W87 is a tryptophan on a short helix of the target, its broad aromatic ring next in sequence to the acidic D86. The target is an Immunity protein 45 domain-containing protein from Bacteroidota, and the binder is a 72-residue minibinder. None of these binders has been made or tested, so structures and binding effects alike are predictions.

Target sequence: MEQRSRLLDYKQDISRGCVFRCKAKYPYEEVVDFMVAESFDNGELRYVLYVISGYKAGSLLVRLPKDALSTNFGLNWKWVVENWNDWIYLDCGVEDVWVVEKSVPTLD

Starting binder: GPPDSEYYFQEAYQNAFEEYFRVRRAAEAAGGDPDEAAANLKYTREELRALRRMQQKGFDPDMTPEEALRLV

Backbone model:
């Protein structure tokens, strides 16, 4: 049900609800998921990444700058690739990141 | 309301981080040298990256970018 591709191969806007799956180090487990989410602070839309796996699930990883926004919806892929190692999660190289798209849930 | 996470304790450094990359992008868009444009900013790229890494590990919220660089 989940669609997964390497971040470096994704080459399209990264919509709200998409997950960055990363090789991880302390304080996370061996793999960590960060979900792209909206945040409205001071009346202004920003995109944020929340940890959604492991012990730290529910915590905010980072509030992304407006420069990260696509002109359409979501995150600009090129910005994310170029800035991953500076902005997002430095313990996982950009080449080791996967994008997992939101799937249609089932109750099976 | 209270901050949503420990990262809000360091909003001054968040702003410095955003300014650093904003200045570089503006210089690139104008056809200038982004390294030269950023040279006069208070913190280097390496200092800001080090601080980001230490924040993600849950280190001292009062840590400066210079202190973080010495630990990486």
């Amino acid at each position: 049900m989940e669609q997964r591709s390497r971040l470096l191969d994704y080459k399209q806007d990264i919509s709200r609800g998409c997950v960055f799956r990363c090789k991880a180090k302390y304080p996370y487990e061996e793999v960590v998921d960060f979900m792209v989410a909206e945040s409205f602070d001071n009346g202004e839309l920003r995109y944020v990444l929340y940890v959604i796996s492991g012990y730290k699930a529910g915590s905010l990883l980072v509030r992304l700058p407006k420069d990260a926004l696509s002109t359409n919806f979501g995150l600009n892929w090129k910005w994310v690739v170029e800035n991953w190692n500076d902005w997002i999660y430095l313990d996982c190289g950009v080449e080791d990141v996967w994008v997992v798209e939101k799937s249609v849930p089932t109750l099976d | 309301g209270p901050p949503d996470s420990e990262y809000y304790f360091q909003e001054a450094y968040q702003n410095a981080f955003e300014e650093y990359f904003r200045v570089r992008r503006a210089a690139e868009a104008a056809g200038g040298d982004p390294d030269e444009a950023a040279a006069n900013l208070k913190y280097t790229r390496e200092e800001l990256r080090a601080l980001r890494r230490m924040q993600q590990k849950g280190f001292d919220p009062d840590m400066t970018p210079e202190e973080a660089l010495r630990l990486v």

Each round edits the incumbent, the best binder so far, and edits carry forward only when their variant replaces it. The starting design has no reliable placement on the target.

Problem: Round 1 makes R49->N and R52->E in the binder's third helix, where neither arginine has a defined contact. Does binding improve?

Solution: No, the prediction is a regression. The variant also lacks a settled pose, so contacts cannot explain the loss.

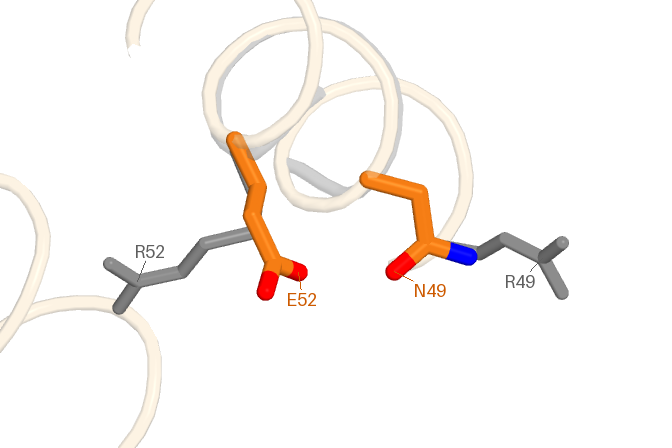
R52->E and R49->N, with the old binder laid onto the new pose, old side chains gray, new ones orange, and no target residue (blue in the close-ups) near enough to draw. Each close-up shows one of several predicted models, with close polar atoms joined by dashes; a bond that most other predictions lack is treated as absent in the text.

Problem: Round 2 makes Y7->W in the binder's opening loop, F17->A in its first helix and R45->E in its third, all without established partners. Does the variant retain less affinity than the incumbent?

Solution: Yes, it is predicted to retain less. Its placement stays uncertain, and no single edit can be blamed.

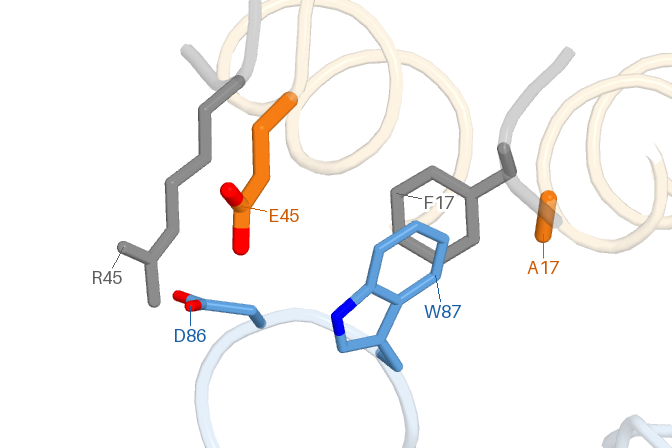
F17->A and R45->E with target D86 and W87.

Problem: Round 3 changes charges in the loop and both of those helices through Y7->D, E18->R and R49->E, again with no known contacts. What is the impact on binding strength?

Solution: Computed binding strength decreases. There is still no dependable interface to suggest why.

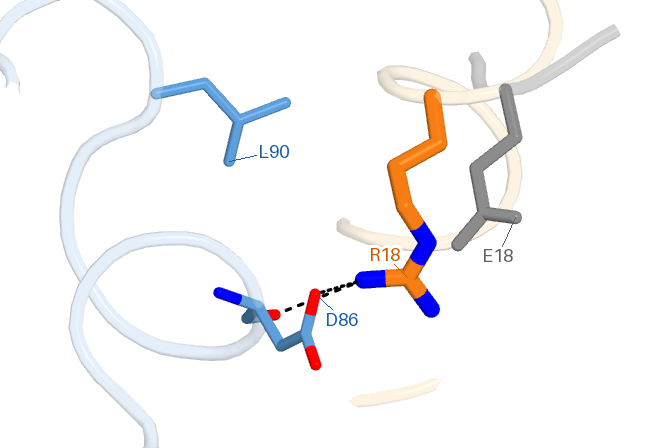
E18->R with target D86 and L90, the old binder laid onto the new pose.

Problem: Round 4 makes Q14->E and A26->E at first-helix positions with no defined partners. How does the variant stack up against the incumbent?

Solution: It is predicted to come out ahead, and becomes the incumbent. A credible pose appears, with E14 grazing target R63 and E26 making no lasting contact. Added negative charge may suit that arginine, but so little contact hardly explains the gain.

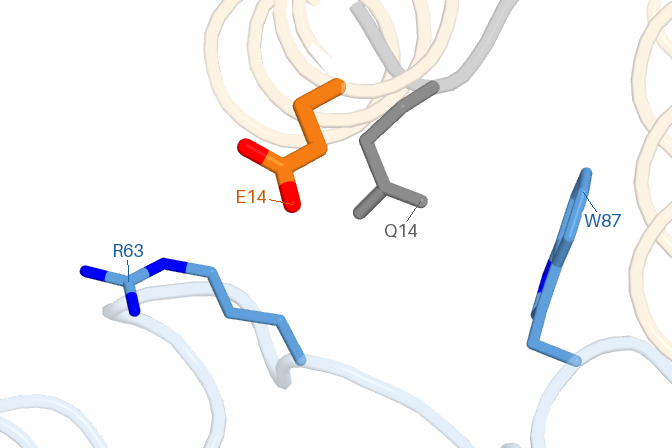
Q14->E with target R63 and W87.

Problem: Round 5 makes F17->Y and R52->W. F17 rests against target P65 and W87, while R52 lies against V62 and W87 and hydrogen-bonds to the backbone of L61, W87 and I88. What's the likely effect?

Solution: A loss in binding is predicted, and the pose becomes uncertain. Tryptophan probably cannot reproduce arginine's spread of hydrogen bonds, though Y17 may contribute.

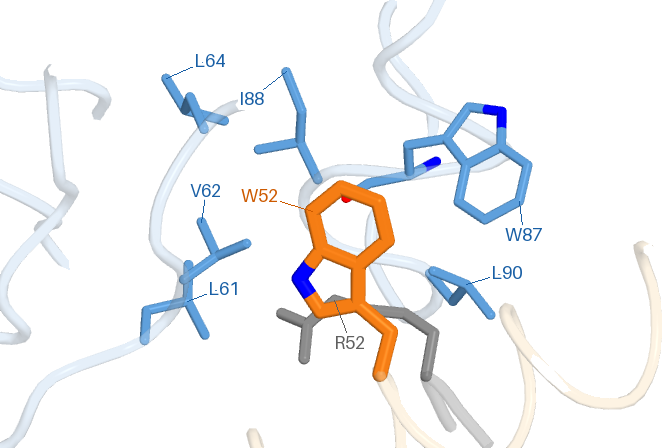
R52->W with target L61, V62, W87 and I88.

Problem: Round 6 makes F21->Y alone, in the first helix, where the ring nestles among target P65, D67, W79 and W87. Is the variant worth pursuing?

Solution: No, it is modelled to bind worse, without a clear pose. Only a hydroxyl is added, suggesting that this largely hydrophobic spot lacks room or a partner for it.

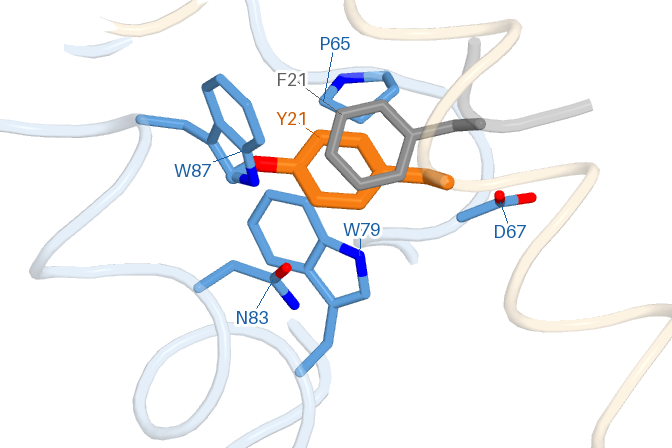
F21->Y with target P65, D67, W79 and W87.

Problem: Round 7 makes R25->G and R52->Y. First-helix R25 forms a salt bridge with target D67, and R52 bonds to the target backbone. Is this an improvement?

Solution: No, a large regression is predicted, with no settled placement. Both arginines' polar links are presumably gone, and glycine may also loosen the helix.

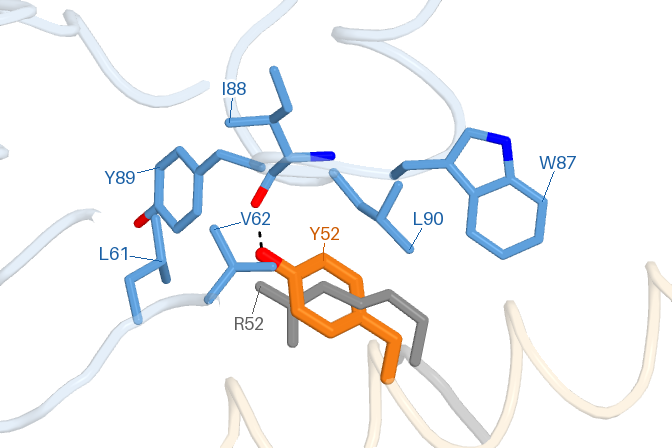
R52->Y with target L61, V62, W87 and I88.

Problem: Round 8 makes Y20->L, R49->L and R53->K. First-helix Y20 touches target W87; in the third helix, R49 touches W87 and pairs with D86, while R53 meets L90. Does the variant retain less affinity?

Solution: Yes, expected affinity falls and the pose is unresolved. Leucine cannot form a salt bridge with D86, a plausible cause, though the edits are not separated.

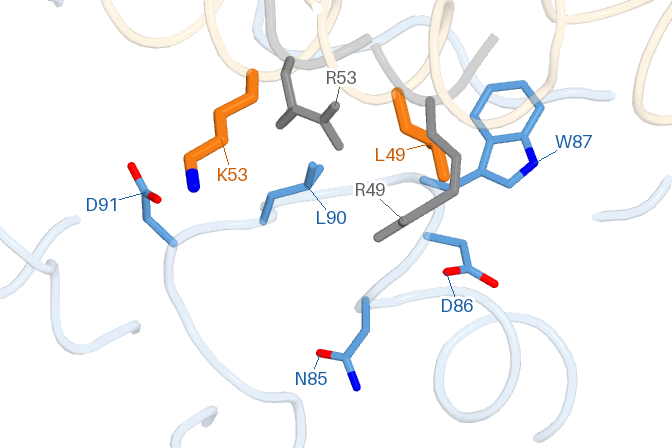
R49->L and R53->K with target D86, W87 and L90.

Problem: Round 9 makes F17->Y and E18->Y. F17 touches target P65 and W87, and E18 forms a salt bridge with R46. What happens to binding strength?

Solution: It decreases in the prediction, leaving no trustworthy pose. Either the hydroxyl at 17 or the missing charge at 18 could be responsible.

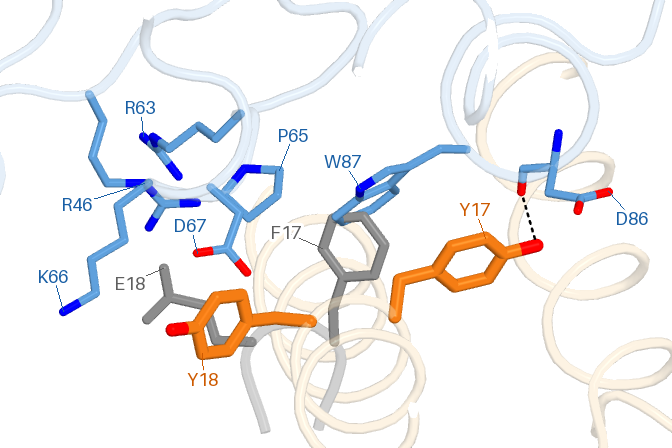
E18->Y and F17->Y with target R46, P65 and W87.

Problem: Round 10 makes R52->E alone, replacing the arginine bonded to the backbone of target L61, W87 and I88. How does the variant compare with the incumbent?

Solution: Far behind on predicted binding, and without a firm placement. Arginine donates hydrogen bonds to backbone carbonyls; glutamate cannot, and probably repels them.

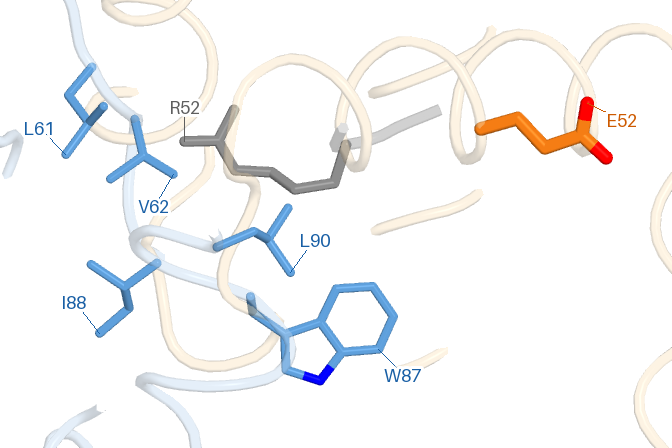
R52->E, laid onto the earlier pose, with target L61, W87 and I88.

Problem: Round 11 makes F17->Y and F21->Q, changing two rings that both touch target P65 and W87. What's the likely effect?

Solution: Predicted binding weakens, with the pose in doubt. Both edits add polarity against nonpolar surface, which may be the cost. F17->Y has appeared only alongside other edits, so its own effect is unknown.

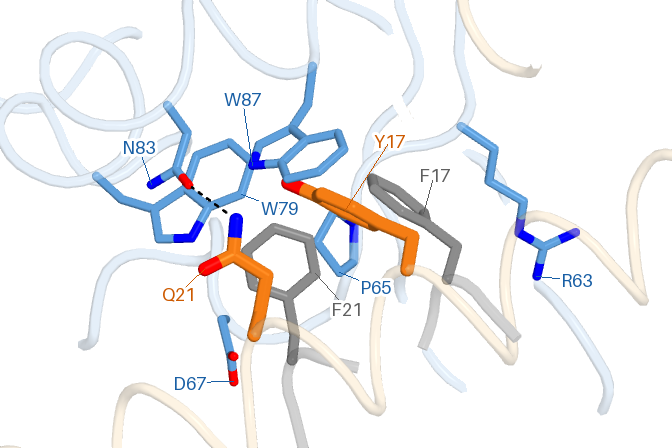
F17->Y and F21->Q with target P65, W79 and W87.

Problem: Round 12 makes E18->P alone, at the glutamate paired with target R46. Is it worth pursuing?

Solution: No, it is predicted to bind far worse, and no clear pose emerges. Besides removing the charge, proline lacks the amide hydrogen that a helix needs and may distort this one.

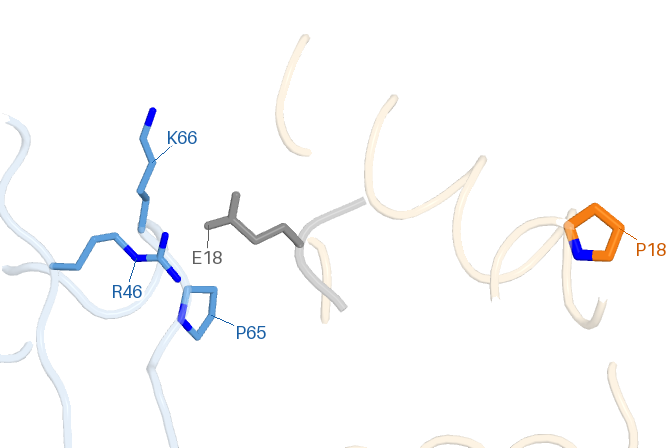
E18->P, laid onto the earlier pose, with target R46, P65 and K66.

Problem: Round 13 makes Y13->E and F21->M. Y13, in the loop, just brushes target W87, while F21 sits among P65, D67, W79 and W87. Does binding improve?

Solution: No, the computed regression is large, and placement is uncertain. Flexible methionine may replace a flat ring poorly despite being hydrophobic, though E13 could share the blame.

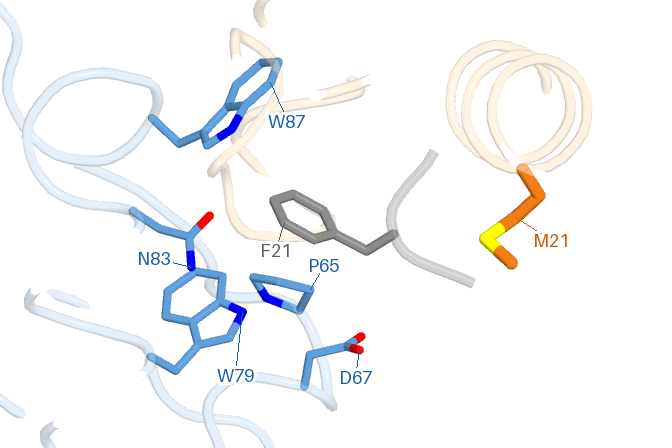
F21->M, laid onto the earlier pose, with target P65, W79 and W87.

Problem: Round 14 makes F21->R alone, at the same ring beside target D67, P65 and the two tryptophans. Does the variant retain less affinity?

Solution: Yes, far less is predicted, with no reliable pose. Any attraction to D67 apparently cannot repay placing a charge on this hydrophobic patch.

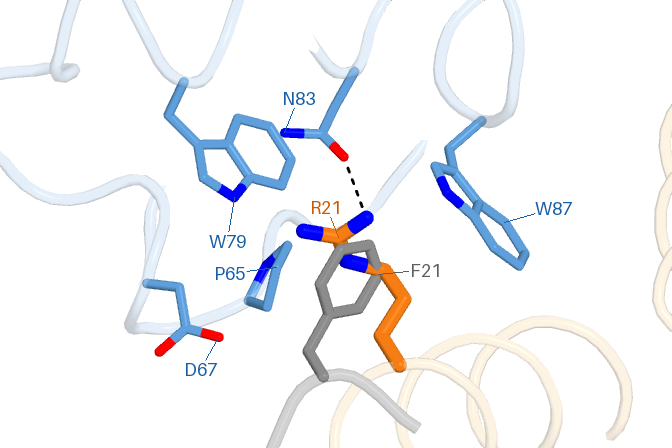
F21->R with target P65, D67, W79 and W87.

Problem: Round 15 makes E18->W alone, replacing the salt-bridge partner of target R46. What is the impact on binding strength?

Solution: Predicted strength increases, and the variant becomes the incumbent. W18 lies against target R46, R63 and P65 and hydrogen-bonds to the R63 backbone. Binder E14 gains a salt bridge with R63, and F17 reaches V62. The broad indole plausibly more than repays the lost charge pair, which would make helix disruption the likelier problem with proline.

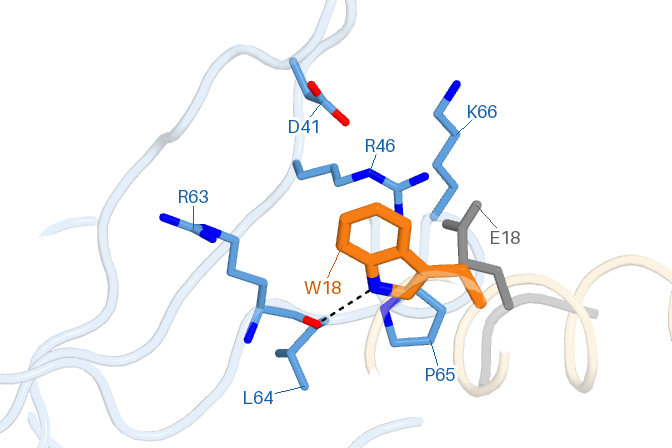
E18->W with target R46, R63 and P65.

Problem: Round 16 makes P3->S, R45->K and R53->M. P3, in the loop, has no stable contact; R45 pairs with target D86 and touches W87; R53 meets L90. How does the variant stack up?

Solution: Ahead in the prediction, so it takes over as incumbent. K45 keeps the salt bridge and lies against D86 and W87, M53 still meets L90, and S3 stays unengaged. Binder R49 gains a hydrogen bond to the D86 backbone, while Q56 loses one to D91. Methionine may suit the nonpolar L90 better, but no edit is isolated.

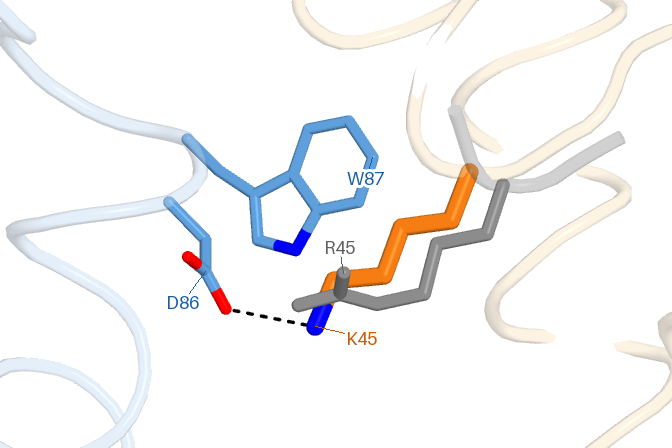
R45->K with target D86 and W87.

Problem: Round 17 makes N15->D, W18->E and E28->I in the first helix. N15 and E28 have no steady partners, while W18 covers target R46, R63 and P65. What's the likely effect?

Solution: A gain in binding is expected, and this is the new incumbent. E18 regains its salt bridge with R46, while D15 and I28 make no lasting contact. The pose shifts: binder Y7 meets target S59 and Y8 meets F34 and V51, as E14 loses contact with R63 and F17 with V62 and P65. The new loop contacts may explain the gain, so glutamate is not shown to beat tryptophan by itself.

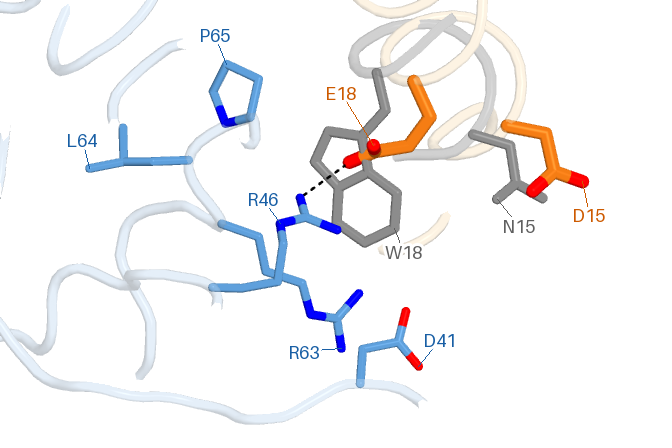
W18->E and N15->D with target R46, R63 and P65.

Problem: Round 18 makes Y8->R, R25->L and K45->Q. Y8 sits among target F34, V51, K56, L61 and Y89; R25 pairs with D67, and K45 with D86. Is the variant worth pursuing?

Solution: No, it is expected to bind far worse, and the pose is lost. Two salt bridges become impossible and a charge replaces a ring in mostly hydrophobic surroundings; any of these could matter.

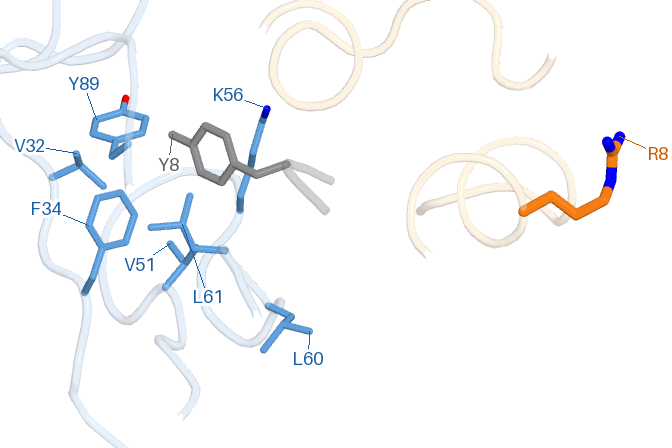
Y8->R, laid onto the earlier pose, with target F34, V51, L61 and Y89.

The best design comes from round 17, with a confidently modelled interface and far better predicted binding than the start. It carries P3->S, Q14->E, N15->D, A26->E, E28->I, R45->K and R53->M.

Final binder: GPSDSEYYFQEAYEDAFEEYFRVRREAIAAGGDPDEAAANLKYTKEELRALRMMQQKGFDPDMTPEEALRLV

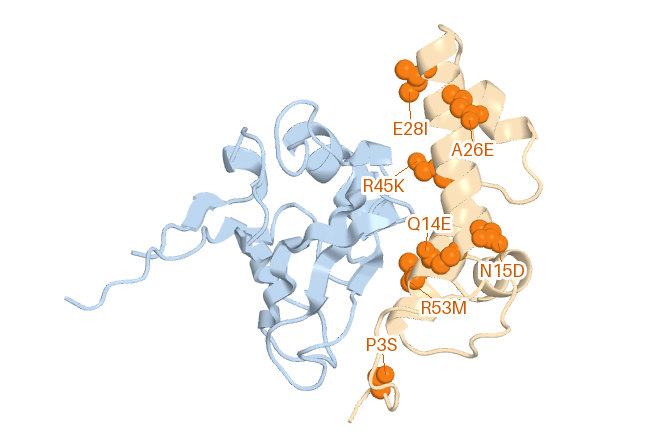
The final complex, target pale blue and binder pale orange, with side chains that differ from the start as orange spheres.

The predictions favor surrounding target W87 with hydrophobic side chains, here binder F17, Y20, F21 and L48. Single edits most clearly support phenylalanine at 21 and arginine at 52, which bonds to the W87 backbone. Loop aromatics Y8 and F9 cover the target strands around L61, while M53 meets L90 and Q56 bonds to the backbone of I88 and L90.

Around that core, the models favor complementary charges: binder R25 for target D67, K45 and R49 for D86, K57 for D91, and E11 for R63, though none is tested singly. Position 18, facing R46, accommodates glutamate or tryptophan. The predictions argue against proline at 18, an acid at 52 and added polarity at 21, and, less directly, against removing the ring at 8 or the positive charges facing D67 and D86.